Q: The target is the protein component of ribonuclease P from Rhodospirillales: MAAAIPRLKRRPEFLRVAGAKRKWVAPGLILQARRHGSGDRRRGGIHEETTSIRVGFTVSRKVGNAVERNRVRRRLRAAVGKVMPVHAKEGHDFVIIGRNATLRRPFAVLMKDLETALKRLHAYIELKQQ

The starting antibody Fv, numbered sequentially along its heavy (H:) and light (L:) chains, is: VH: DVQLQESGPGLVKPSQSLSLTCSVTGYSITERDKWNWIRQFPGNKLEWMGYIFVGGLTSYNPSLKNRVSITRDTSKNQFFLKLNSVTAEDTARYYCTRGGMGYQYWGQGTLVTVSA VL: DIVMTQSQKFMSTSVGDRVSITCKASQNVDDYLAWYQQKPGQSPKLLIYSASNRRTGVPDRFTGSGSGTDFTLTINNMKSEDLADYFCQQLEYTPYTFGAGTKLELK

Backbone model:
């Protein structure tokens, strides 16, 4: 398992990602993306430069009860933990939004949804070795 | 604070392999970051040689024609460059760096001369 | 490979002047562009990443601008310590290529 990815924690951070209007709706999740800008340094949470990405999770009450929402969050965090450290393009904030189907979608397919969403948003690092 | 330091032989004979070590302090190379090798030729031209990334994923400059290998030892917090079949054209100052959207950390650089 | 062209190999200027160094990419690299300063005997030093973001500790007289294919590093109020080579590098597509550099000379 790769190192932990920094989290978006504050509502303005989530709103800025939504405001970029870059999203992809997959059967098992919705992915939003935003390129970092100079304002992100002034607001904190991004150290200068480099390979940084940050990830936020949103699971609305429409997805299910508290138990179901917690399961969705765990499944999304697991998928993010396997895919994003290797494949997510640097210089982005992302928000992953849970859907009803997230709960029961086969995990391998959920990971493929995330990879496809990254590709559609031009935020995917291709594996070229081996 | 993050520091990188190159080490290795300064003189390599033609047709042999060049091997360098980058020792990293103040930051774990297991974190999500790109660990690059850059060389600077006489005349100051800079060339990106490749990187090693999280999970051991590598990417190499095709101009090196598969002569290059970048590896790491996470227990020693080091990463390595191997360049096979060297010629005089590989004479350069070799740098290790950290960064993806720009290289904010550079080693001091080590001069490698390829000569009989 | 993406060719990065710095059309001015040498530039002479005076203390206090505004200096603009250009870099042109052979194809679109969005804002994945870094600027480096290198003084004799030293490693390159990152000034600007993502085309316009100053690295912490870089004086605000250095500004980066541009996106796509045309990029500019501007030094306002030139100082004698700014004598150096300046390189651009694109970081959108591997291999990550550098410009040939611009040597800034003080009159």
């Amino acid at each position: 398992m790769a190192a932990a990815i920094p989290r978006l924690k504050r509502r303005p951070e989530f709103l800025r990602v939504a405001g970029a209007k870059r999203k992809w709706v997959a059967p098992g999740l919705i992915l939003q993306a935003r390129r970092h800008g100079s304002g992100d340094r002034r607001r904190g949470g991004i150290h200068e430069e480099t390979t940084s990405i940050r990830v936020g999770f949103t699971v609305s009450r429409k997805v299910g009860n508290a138990v179901e929402r917690n399961r969705v969050r765990r499944r999304l965090r697991a998928a993010v933990g396997k895919v994003m450290p290797v494949h997510a393009k640097e210089g982005h904030d992302f928000v992953i939004i849970g859907r009803n189907a997230t709960l029961r979608r086969p995990f391998a397919v959920l990971m493929k949804d995330l990879e496809t969403a990254l590709k559609r948003l031009h935020a995917y690092i291709e594996l070229k070795q081996q | 604070d993050v520091q990188l330091q190159e080490s290795g032989p300064g003189l390599v004979k033609p047709s042999q392999s060049l091997s360098l070590t980058c020792s990293v302090t103040g930051y774990s190379i297991t974190e999500r970051d790109k660990w690059n090798w850059i060389r600077q030729f006489p005349g100051n031209k800079l060339e990106w040689m490749g990187y090693i990334f999280v999970g051991g994923l590598t990417s190499y400059n095709p101009s090196l024609k598969n002569r290059v290998s970048i590896t790491r030892d996470t227990s020693k917090n080091q990463f390595f460059l191997k360049l096979n079949s060297v010629t005089a054209e590989d004479t350069a100052r070799y740098y290790c760096t950290r960064g993806g959207m720009g290289y904010q950390y550079w080693g001091q650089g080590t001069l490698v001369t390829v000569s009989a | 490979d993406i060719v990065m062209t710095q059309s001015q190999k040498f530039m002479s200027t005076s203390v206090g002047d505004r200096v603009s160094i250009t870099c042109k990419a052979s194809q679109n690299v969005d804002d994945y562009l870094a600027w480096y300063q290198q003084k004799p005997g030293q490693s390159p030093k990152l000034l600007i990443y993502s085309a316009s973001n100053r690295r912490t500790g870089v004086p605000d007289r250095f500004t980066g601008s541009g996106s796509g294919t045309d990029f500019t590093l501007t030094i306002n109020n030139m100082k004698s310590e700014d004598l150096a080579d300046y390189f651009c590098q694109q970081l959108e597509y591997t291999p990550y290529t550098f410009g040939a550099g611009t040597k800034l000379e003080l009159k």

A: All structures and outcomes here are computed, and none has been tested by experiment.

Q: The first variant is H:Val54Ser + L:Asp31Gln. The valine rests against the target's Val86, and the aspartate forms a salt bridge with its Arg35. What happens?

A: It comes out far behind in the prediction, with no reliable placement on the target. Giving up a hydrophobic contact and a charge pair together may be too costly, though their effects cannot be separated. The starting design remains the baseline.

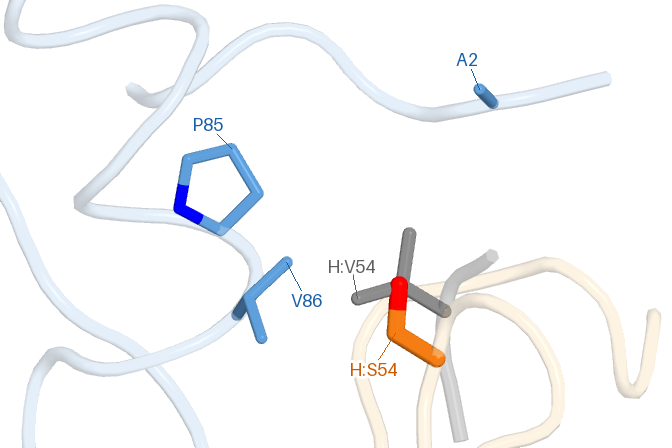
H:Val54Ser near Pro85 and Val86, with the old side chain gray, the new one orange and target residues blue. In every panel, a dashed line is a polar contact in that particular model; some don't hold up in repeat predictions, and the text doesn't count them.

Q: What about H:Arg32Phe + H:Gly55Leu? The arginine lies against Ile53 and Pro85 and hydrogen-bonds to Thr51, Pro85 and Ala88, while the glycine has no regular partner.

A: This pair comes out ahead in the prediction and becomes the baseline. The antibody repositions, with H:Phe32 against Ile5, Pro6, Ile53 and Pro85, and H:Leu55 grazing Ala3. Covering that nonpolar patch may offset the lost hydrogen bonds, but either substitution could be responsible.

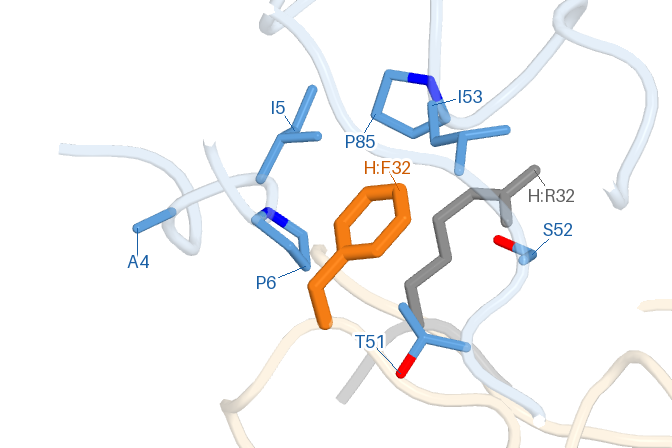
H:Arg32Phe among Ile5, Pro6, Thr51, Ile53 and Pro85.

Q: Next is H:Phe32Asn + H:Phe53Met. The first ring covers that patch, and the second touches Pro85.

A: The combination is predicted to be harmful and is dropped. H:Met53 still meets Pro85. H:Asn32 touches Ile5 and makes a backbone hydrogen bond with Ala4, but leaves Pro6, Ile53 and Pro85, so reduced nonpolar coverage is a plausible cause.

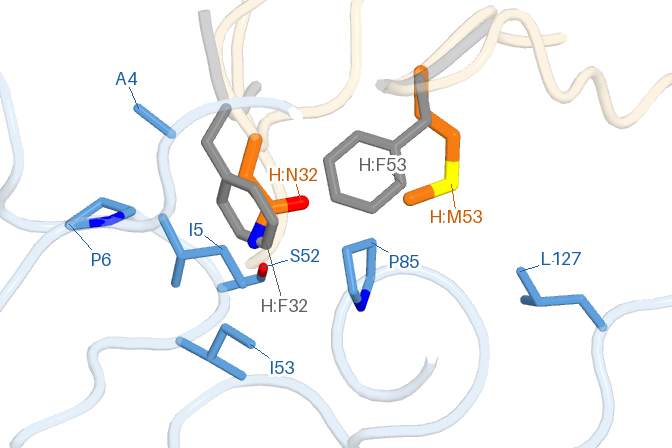
H:Phe32Asn + H:Phe53Met near Ala4, Ile5, Ile53 and Pro85.

Q: How does H:Leu55Asp + L:Tyr32Val fare? The leucine only brushes Ala3. The tyrosine lies along Arg35, Lys89 and Glu90 and hydrogen-bonds to the Glu90 backbone.

A: It falls far behind in the prediction, and no dependable complex emerges. Valine lacks the tyrosine's broad face and hydroxyl, which may be the problem, although the new charge could also matter. The baseline stands.

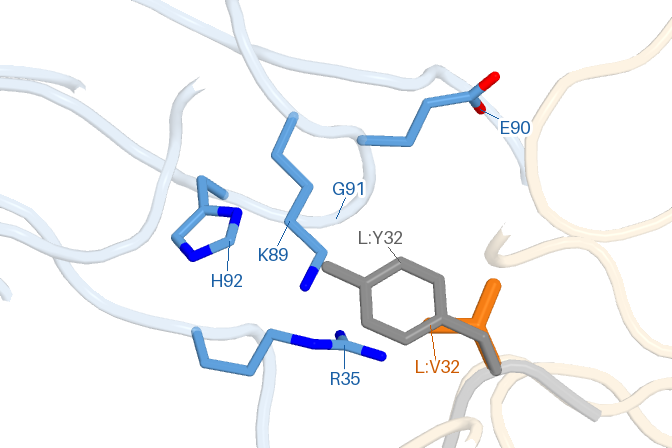
L:Tyr32Val, overlaid on the baseline's pose, beside Arg35, Lys89 and Glu90.

Q: And L:Asn53Leu, where the asparagine just skims Gly37 and Ser38?

A: That is predicted to be helpful, and it joins the baseline. Leucine settles against both residues, while L:Tyr49 gains a hydrogen bond to Arg41 and leaves Thr50. A nonpolar side chain probably covers this surface better than an amide with no evident hydrogen-bond partner.

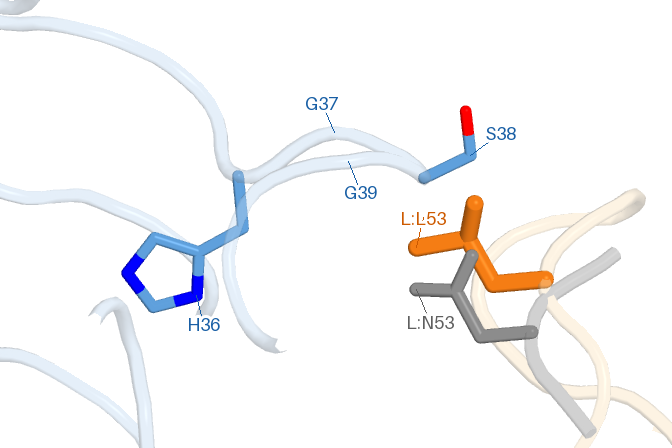
L:Asn53Leu beside Gly37 and Ser38.

Q: H:Phe32Ile replaces the ring that touches Ile5, Pro6, Ile53 and Pro85. What is the result?

A: It comes out well behind in the prediction and is discarded. Isoleucine reaches the same residues and adds a backbone hydrogen bond with Ala4, though L:Tyr49 loses its bond to Arg41. The contacts do not readily explain so large a drop, but hydrophobicity alone seems insufficient here.

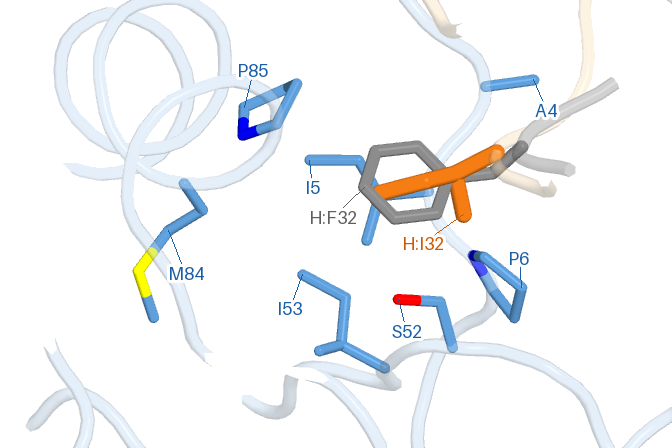
H:Phe32Ile among Ala4, Ile5, Pro6, Ile53 and Pro85.

Q: Consider H:Phe32Arg + L:Asp30Tyr, which changes that same ring and an aspartate salt-bridged to Lys89.

A: The pair is predicted to be harmless, with no clear gain, so the baseline stays. H:Arg32 lies against Ile53 and Pro85 and hydrogen-bonds to the backbone at Pro85 and Ala88. L:Tyr30 meets His122 in place of the salt bridge. Gains and losses may cancel.

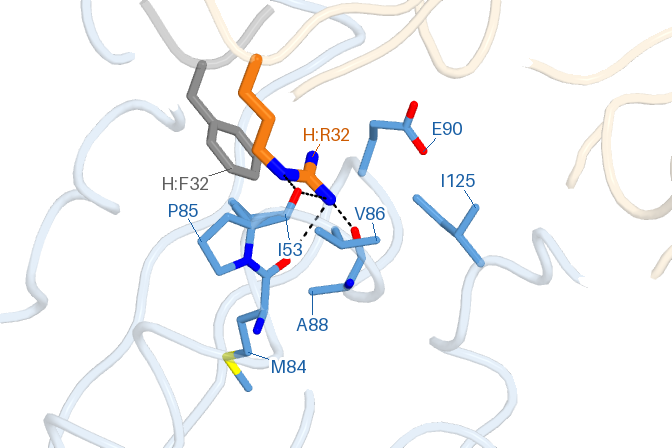
H:Phe32Arg near Ile53, Pro85 and Ala88.

Q: What about H:Phe32Arg + L:Glu92Asp? The phenylalanine is on its nonpolar patch, and the glutamate pairs with Lys89.

A: This variant comes out ahead in the prediction, and both substitutions enter the baseline. H:Arg32 touches Ile53 and Pro85 and hydrogen-bonds to the backbone at Met84, Pro85 and Ala88. L:Asp92 keeps the salt bridge and adds hydrogen bonds to Lys89 and His122. The shorter acid may let its loop sit closer, though its contribution is not isolated.

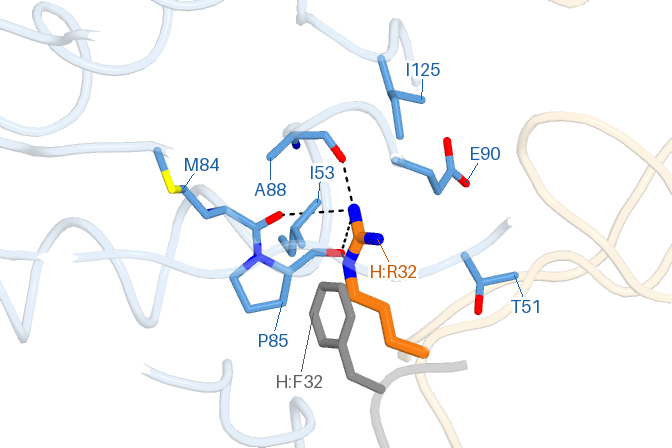
H:Phe32Arg near Ile53, Met84, Pro85 and Ala88.

Q: H:Tyr27 rests against His47. How does H:Tyr27Asp do?

A: It is predicted to be very harmful and is not kept. Aspartate finds no lasting partner, H:Val2 also leaves His47, and H:Asp33 loses its hydrogen bond to Thr51. The ring probably helps hold the target loop containing both residues.

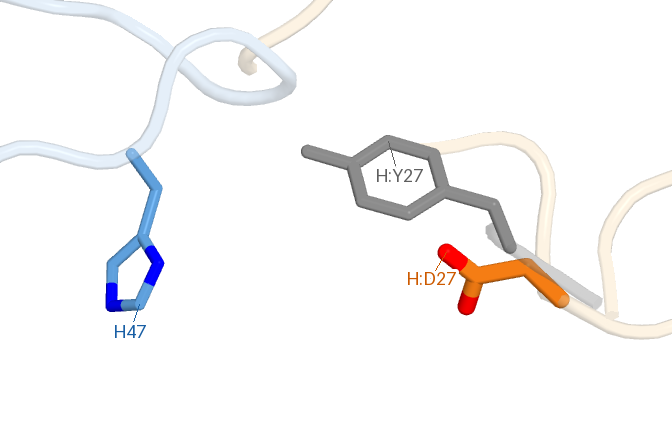
H:Tyr27Asp beside His47.

Q: Next is L:Tyr32Met. In this baseline the tyrosine touches Arg35, Lys89, His92 and His122, and hydrogen-bonds to the His122 backbone.

A: The variant lands far behind in the prediction, without a trustworthy binding pose, and is dropped. Flexible methionine presumably cannot stand in for a flat ring carrying a hydrogen-bond donor.

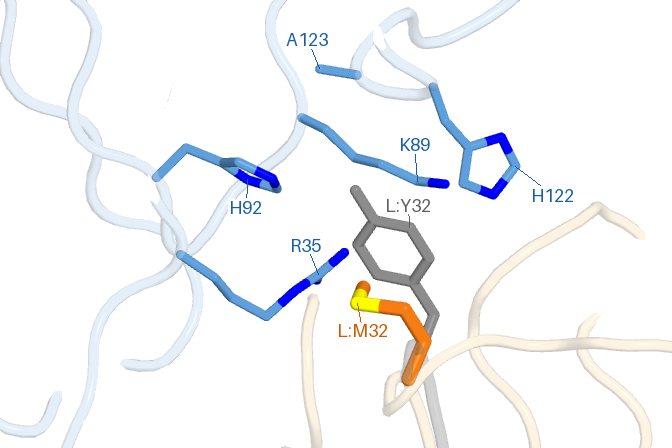
L:Tyr32Met among Arg35, Lys89, His92 and His122.

Q: What does H:Tyr51Asn do to a tyrosine that leans on Leu127?

A: The substitution is predicted to be strongly harmful, so tyrosine stays. Asparagine makes no consistent contact, and H:Val2 and H:Tyr27 both lose His47. It is probably too short and polar to cover the leucine, and the ring may also support the antibody's own loops.

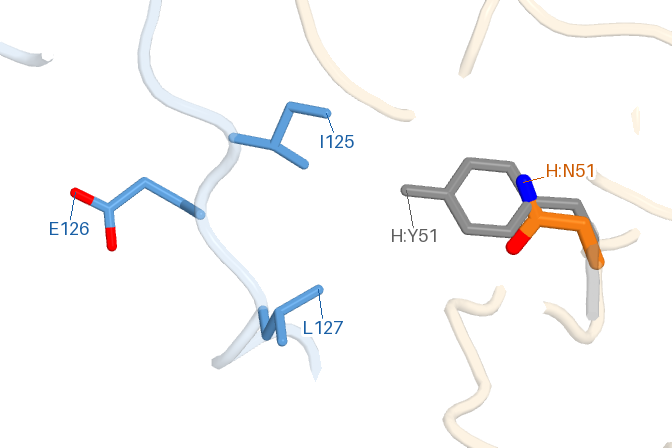
H:Tyr51Asn near Leu127.

Q: And L:Arg54Leu, where the arginine hydrogen-bonds to Arg41 through its own backbone?

A: It comes out about level in the prediction, and the baseline is unchanged. Leucine makes the same backbone bond, which suggests that the side chain matters little here.

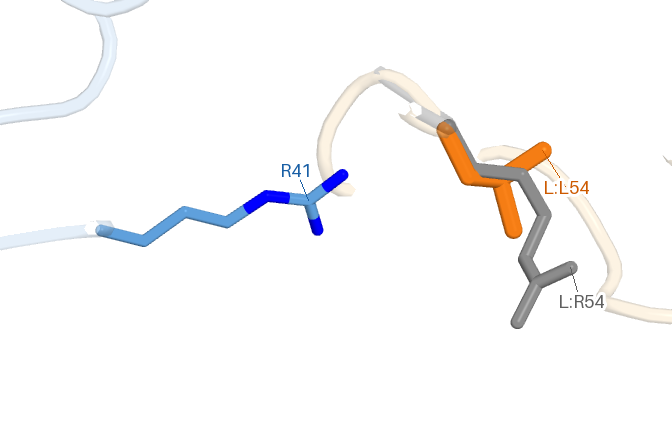
L:Arg54Leu beside Arg41.

Q: Now take H:Gly102Pro + L:Tyr32Phe. The glycine's backbone hydrogen-bonds to Thr50, and the tyrosine has its contacts with Arg35, Lys89, His92 and His122.

A: Together they are predicted to be very harmful and are set aside. The antibody moves, H:Pro102 has no persistent contact, and L:Phe32 keeps Arg35, Lys89 and His92 but loses His122. Proline has no backbone NH and phenylalanine no hydroxyl, so either missing donor could be the cause.

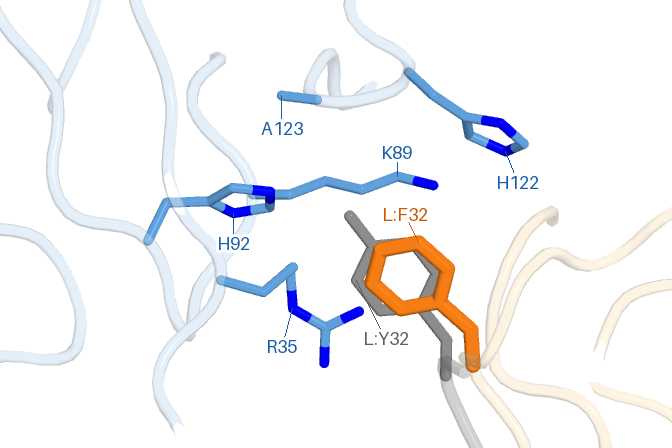
L:Tyr32Phe among Arg35, Lys89, His92 and His122.

Q: How about H:Val54Leu + L:Asn28Asp? The valine sits against Val86, and the asparagine lightly touches His122.

A: This one comes out far behind in the prediction and is not adopted. H:Leu54 meets Pro85 instead of Val86, L:Asp28 has no regular partner, and the contacts of H:Val2 and H:Tyr27 with His47 disappear. This pair alone cannot show which substitution matters.

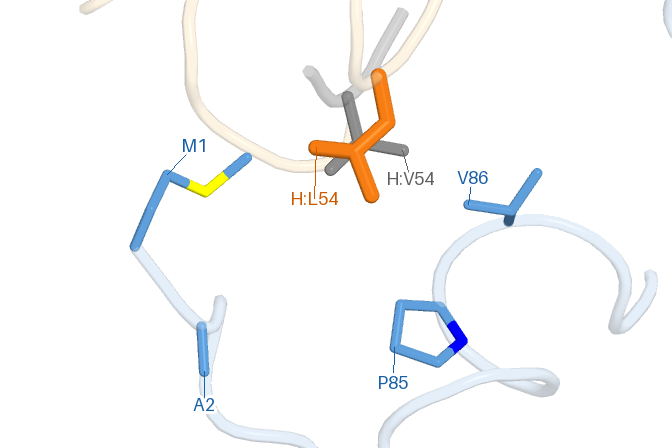
H:Val54Leu near Pro85 and Val86.

Q: What if H:Val54Leu is made by itself, again replacing the valine next to Val86?

A: It too is predicted to be very harmful, so this substitution suffices for a large loss, and valine stays. Leucine again moves to Pro85, and the same His47 contacts go. The longer side chain probably fits poorly enough to disturb distant parts of the interface.

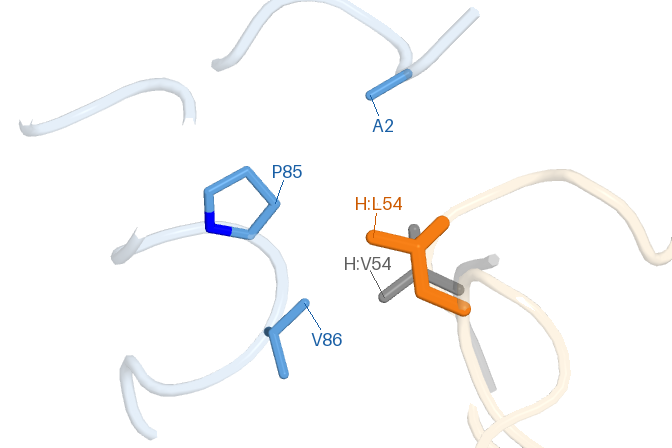
H:Val54Leu alone, near Pro85 and Val86.

Q: Next is H:Gly100Tyr + L:Asp92Glu. The glycine's backbone hydrogen-bonds to Thr50, and the aspartate engages Lys89 and His122.

A: The prediction puts it far behind, and the baseline holds. H:Tyr100 touches Ser52 and Glu90 and bonds to the Glu48 backbone, but the Thr50 bond is gone. L:Glu92 keeps only the salt bridge. Added bulk may crowd the Thr50 loop, or losing His122 may be costly.

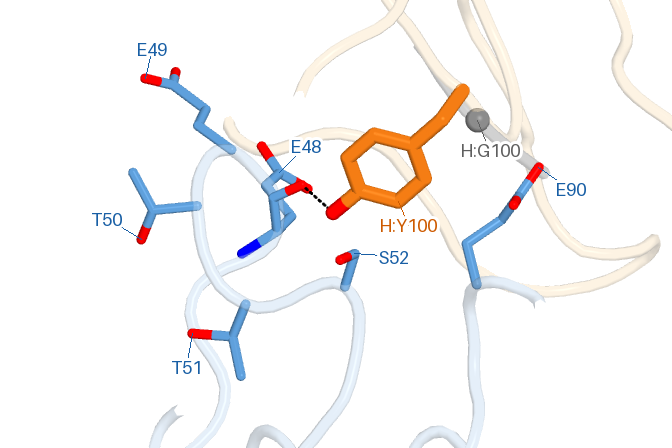
H:Gly100Tyr near Glu48, Thr50, Ser52 and Glu90.

Q: H:Phe53 now lies against Val86, Ile125 and Leu127. What comes of H:Phe53Trp?

A: It is predicted to be highly harmful and is dropped. Tryptophan touches Pro85 and hydrogen-bonds to the backbone at Pro85 and Val86, but leaves Ile125 and Leu127. The larger ring apparently cannot sit in that hydrophobic cluster, and the new bonds do not seem to compensate.

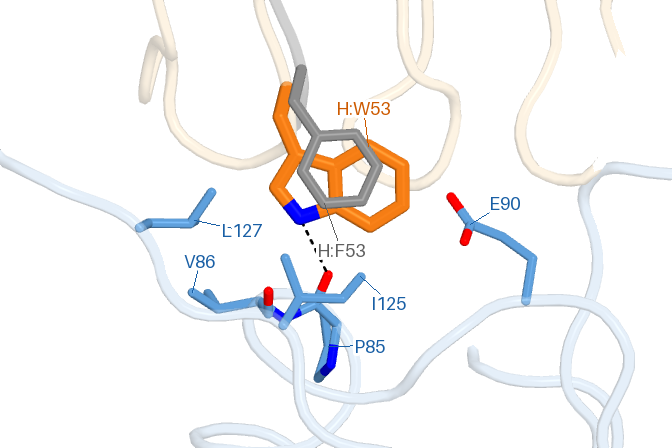
H:Phe53Trp near Pro85, Val86, Ile125 and Leu127.

Q: Which design is best overall?

A: The one carrying H:Gly55Leu + L:Asn53Leu + L:Glu92Asp, with H:Arg32 restored. It comes out far ahead of the start in the prediction, with a confidently modelled interface, although H:Leu55 has no steady target contact of its own.

Its sequence is: VH: DVQLQESGPGLVKPSQSLSLTCSVTGYSITERDKWNWIRQFPGNKLEWMGYIFVLGLTSYNPSLKNRVSITRDTSKNQFFLKLNSVTAEDTARYYCTRGGMGYQYWGQGTLVTVSA VL: DIVMTQSQKFMSTSVGDRVSITCKASQNVDDYLAWYQQKPGQSPKLLIYSASLRRTGVPDRFTGSGSGTDFTLTINNMKSEDLADYFCQQLDYTPYTFGAGTKLELK

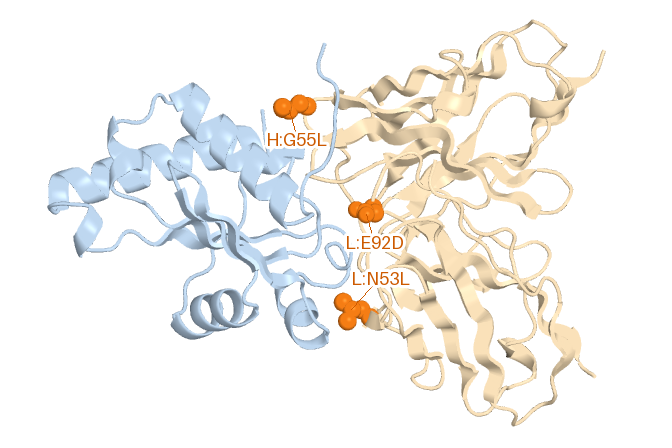
The whole final complex, with the target pale blue, the binder pale orange and side chains that differ from the start as orange spheres.

Q: What does this target want from a binder?

A: The predictions favor closely fitted nonpolar groups around Val86, Ile125 and Leu127, supplied by H:Tyr51, H:Phe53, H:Val54 and H:Leu57. Nearby, H:Arg32 offers both a long aliphatic stem and donors for the backbone at Met84, Pro85 and Ala88. Phenylalanine is also tolerated there.

The loop around His47 and Thr50 appears to suit the ring of H:Tyr27 and the backbone hydrogen bonds of H:Gly100, H:Met101 and H:Gly102. On the light chain, the predictions favor L:Tyr32 among Arg35, Lys89, His92 and His122, flanked by the acids L:Asp31 and L:Asp92, with nonpolar L:Leu53 at Gly37. L:Arg54 seems more open to change.

They disfavor enlarging H:Phe53 or H:Val54, placing isoleucine at H:32, and replacing the contacting tyrosines with small polar or nonaromatic residues. Substituting the glycines beside Thr50 also looks risky, though that evidence comes only from paired substitutions.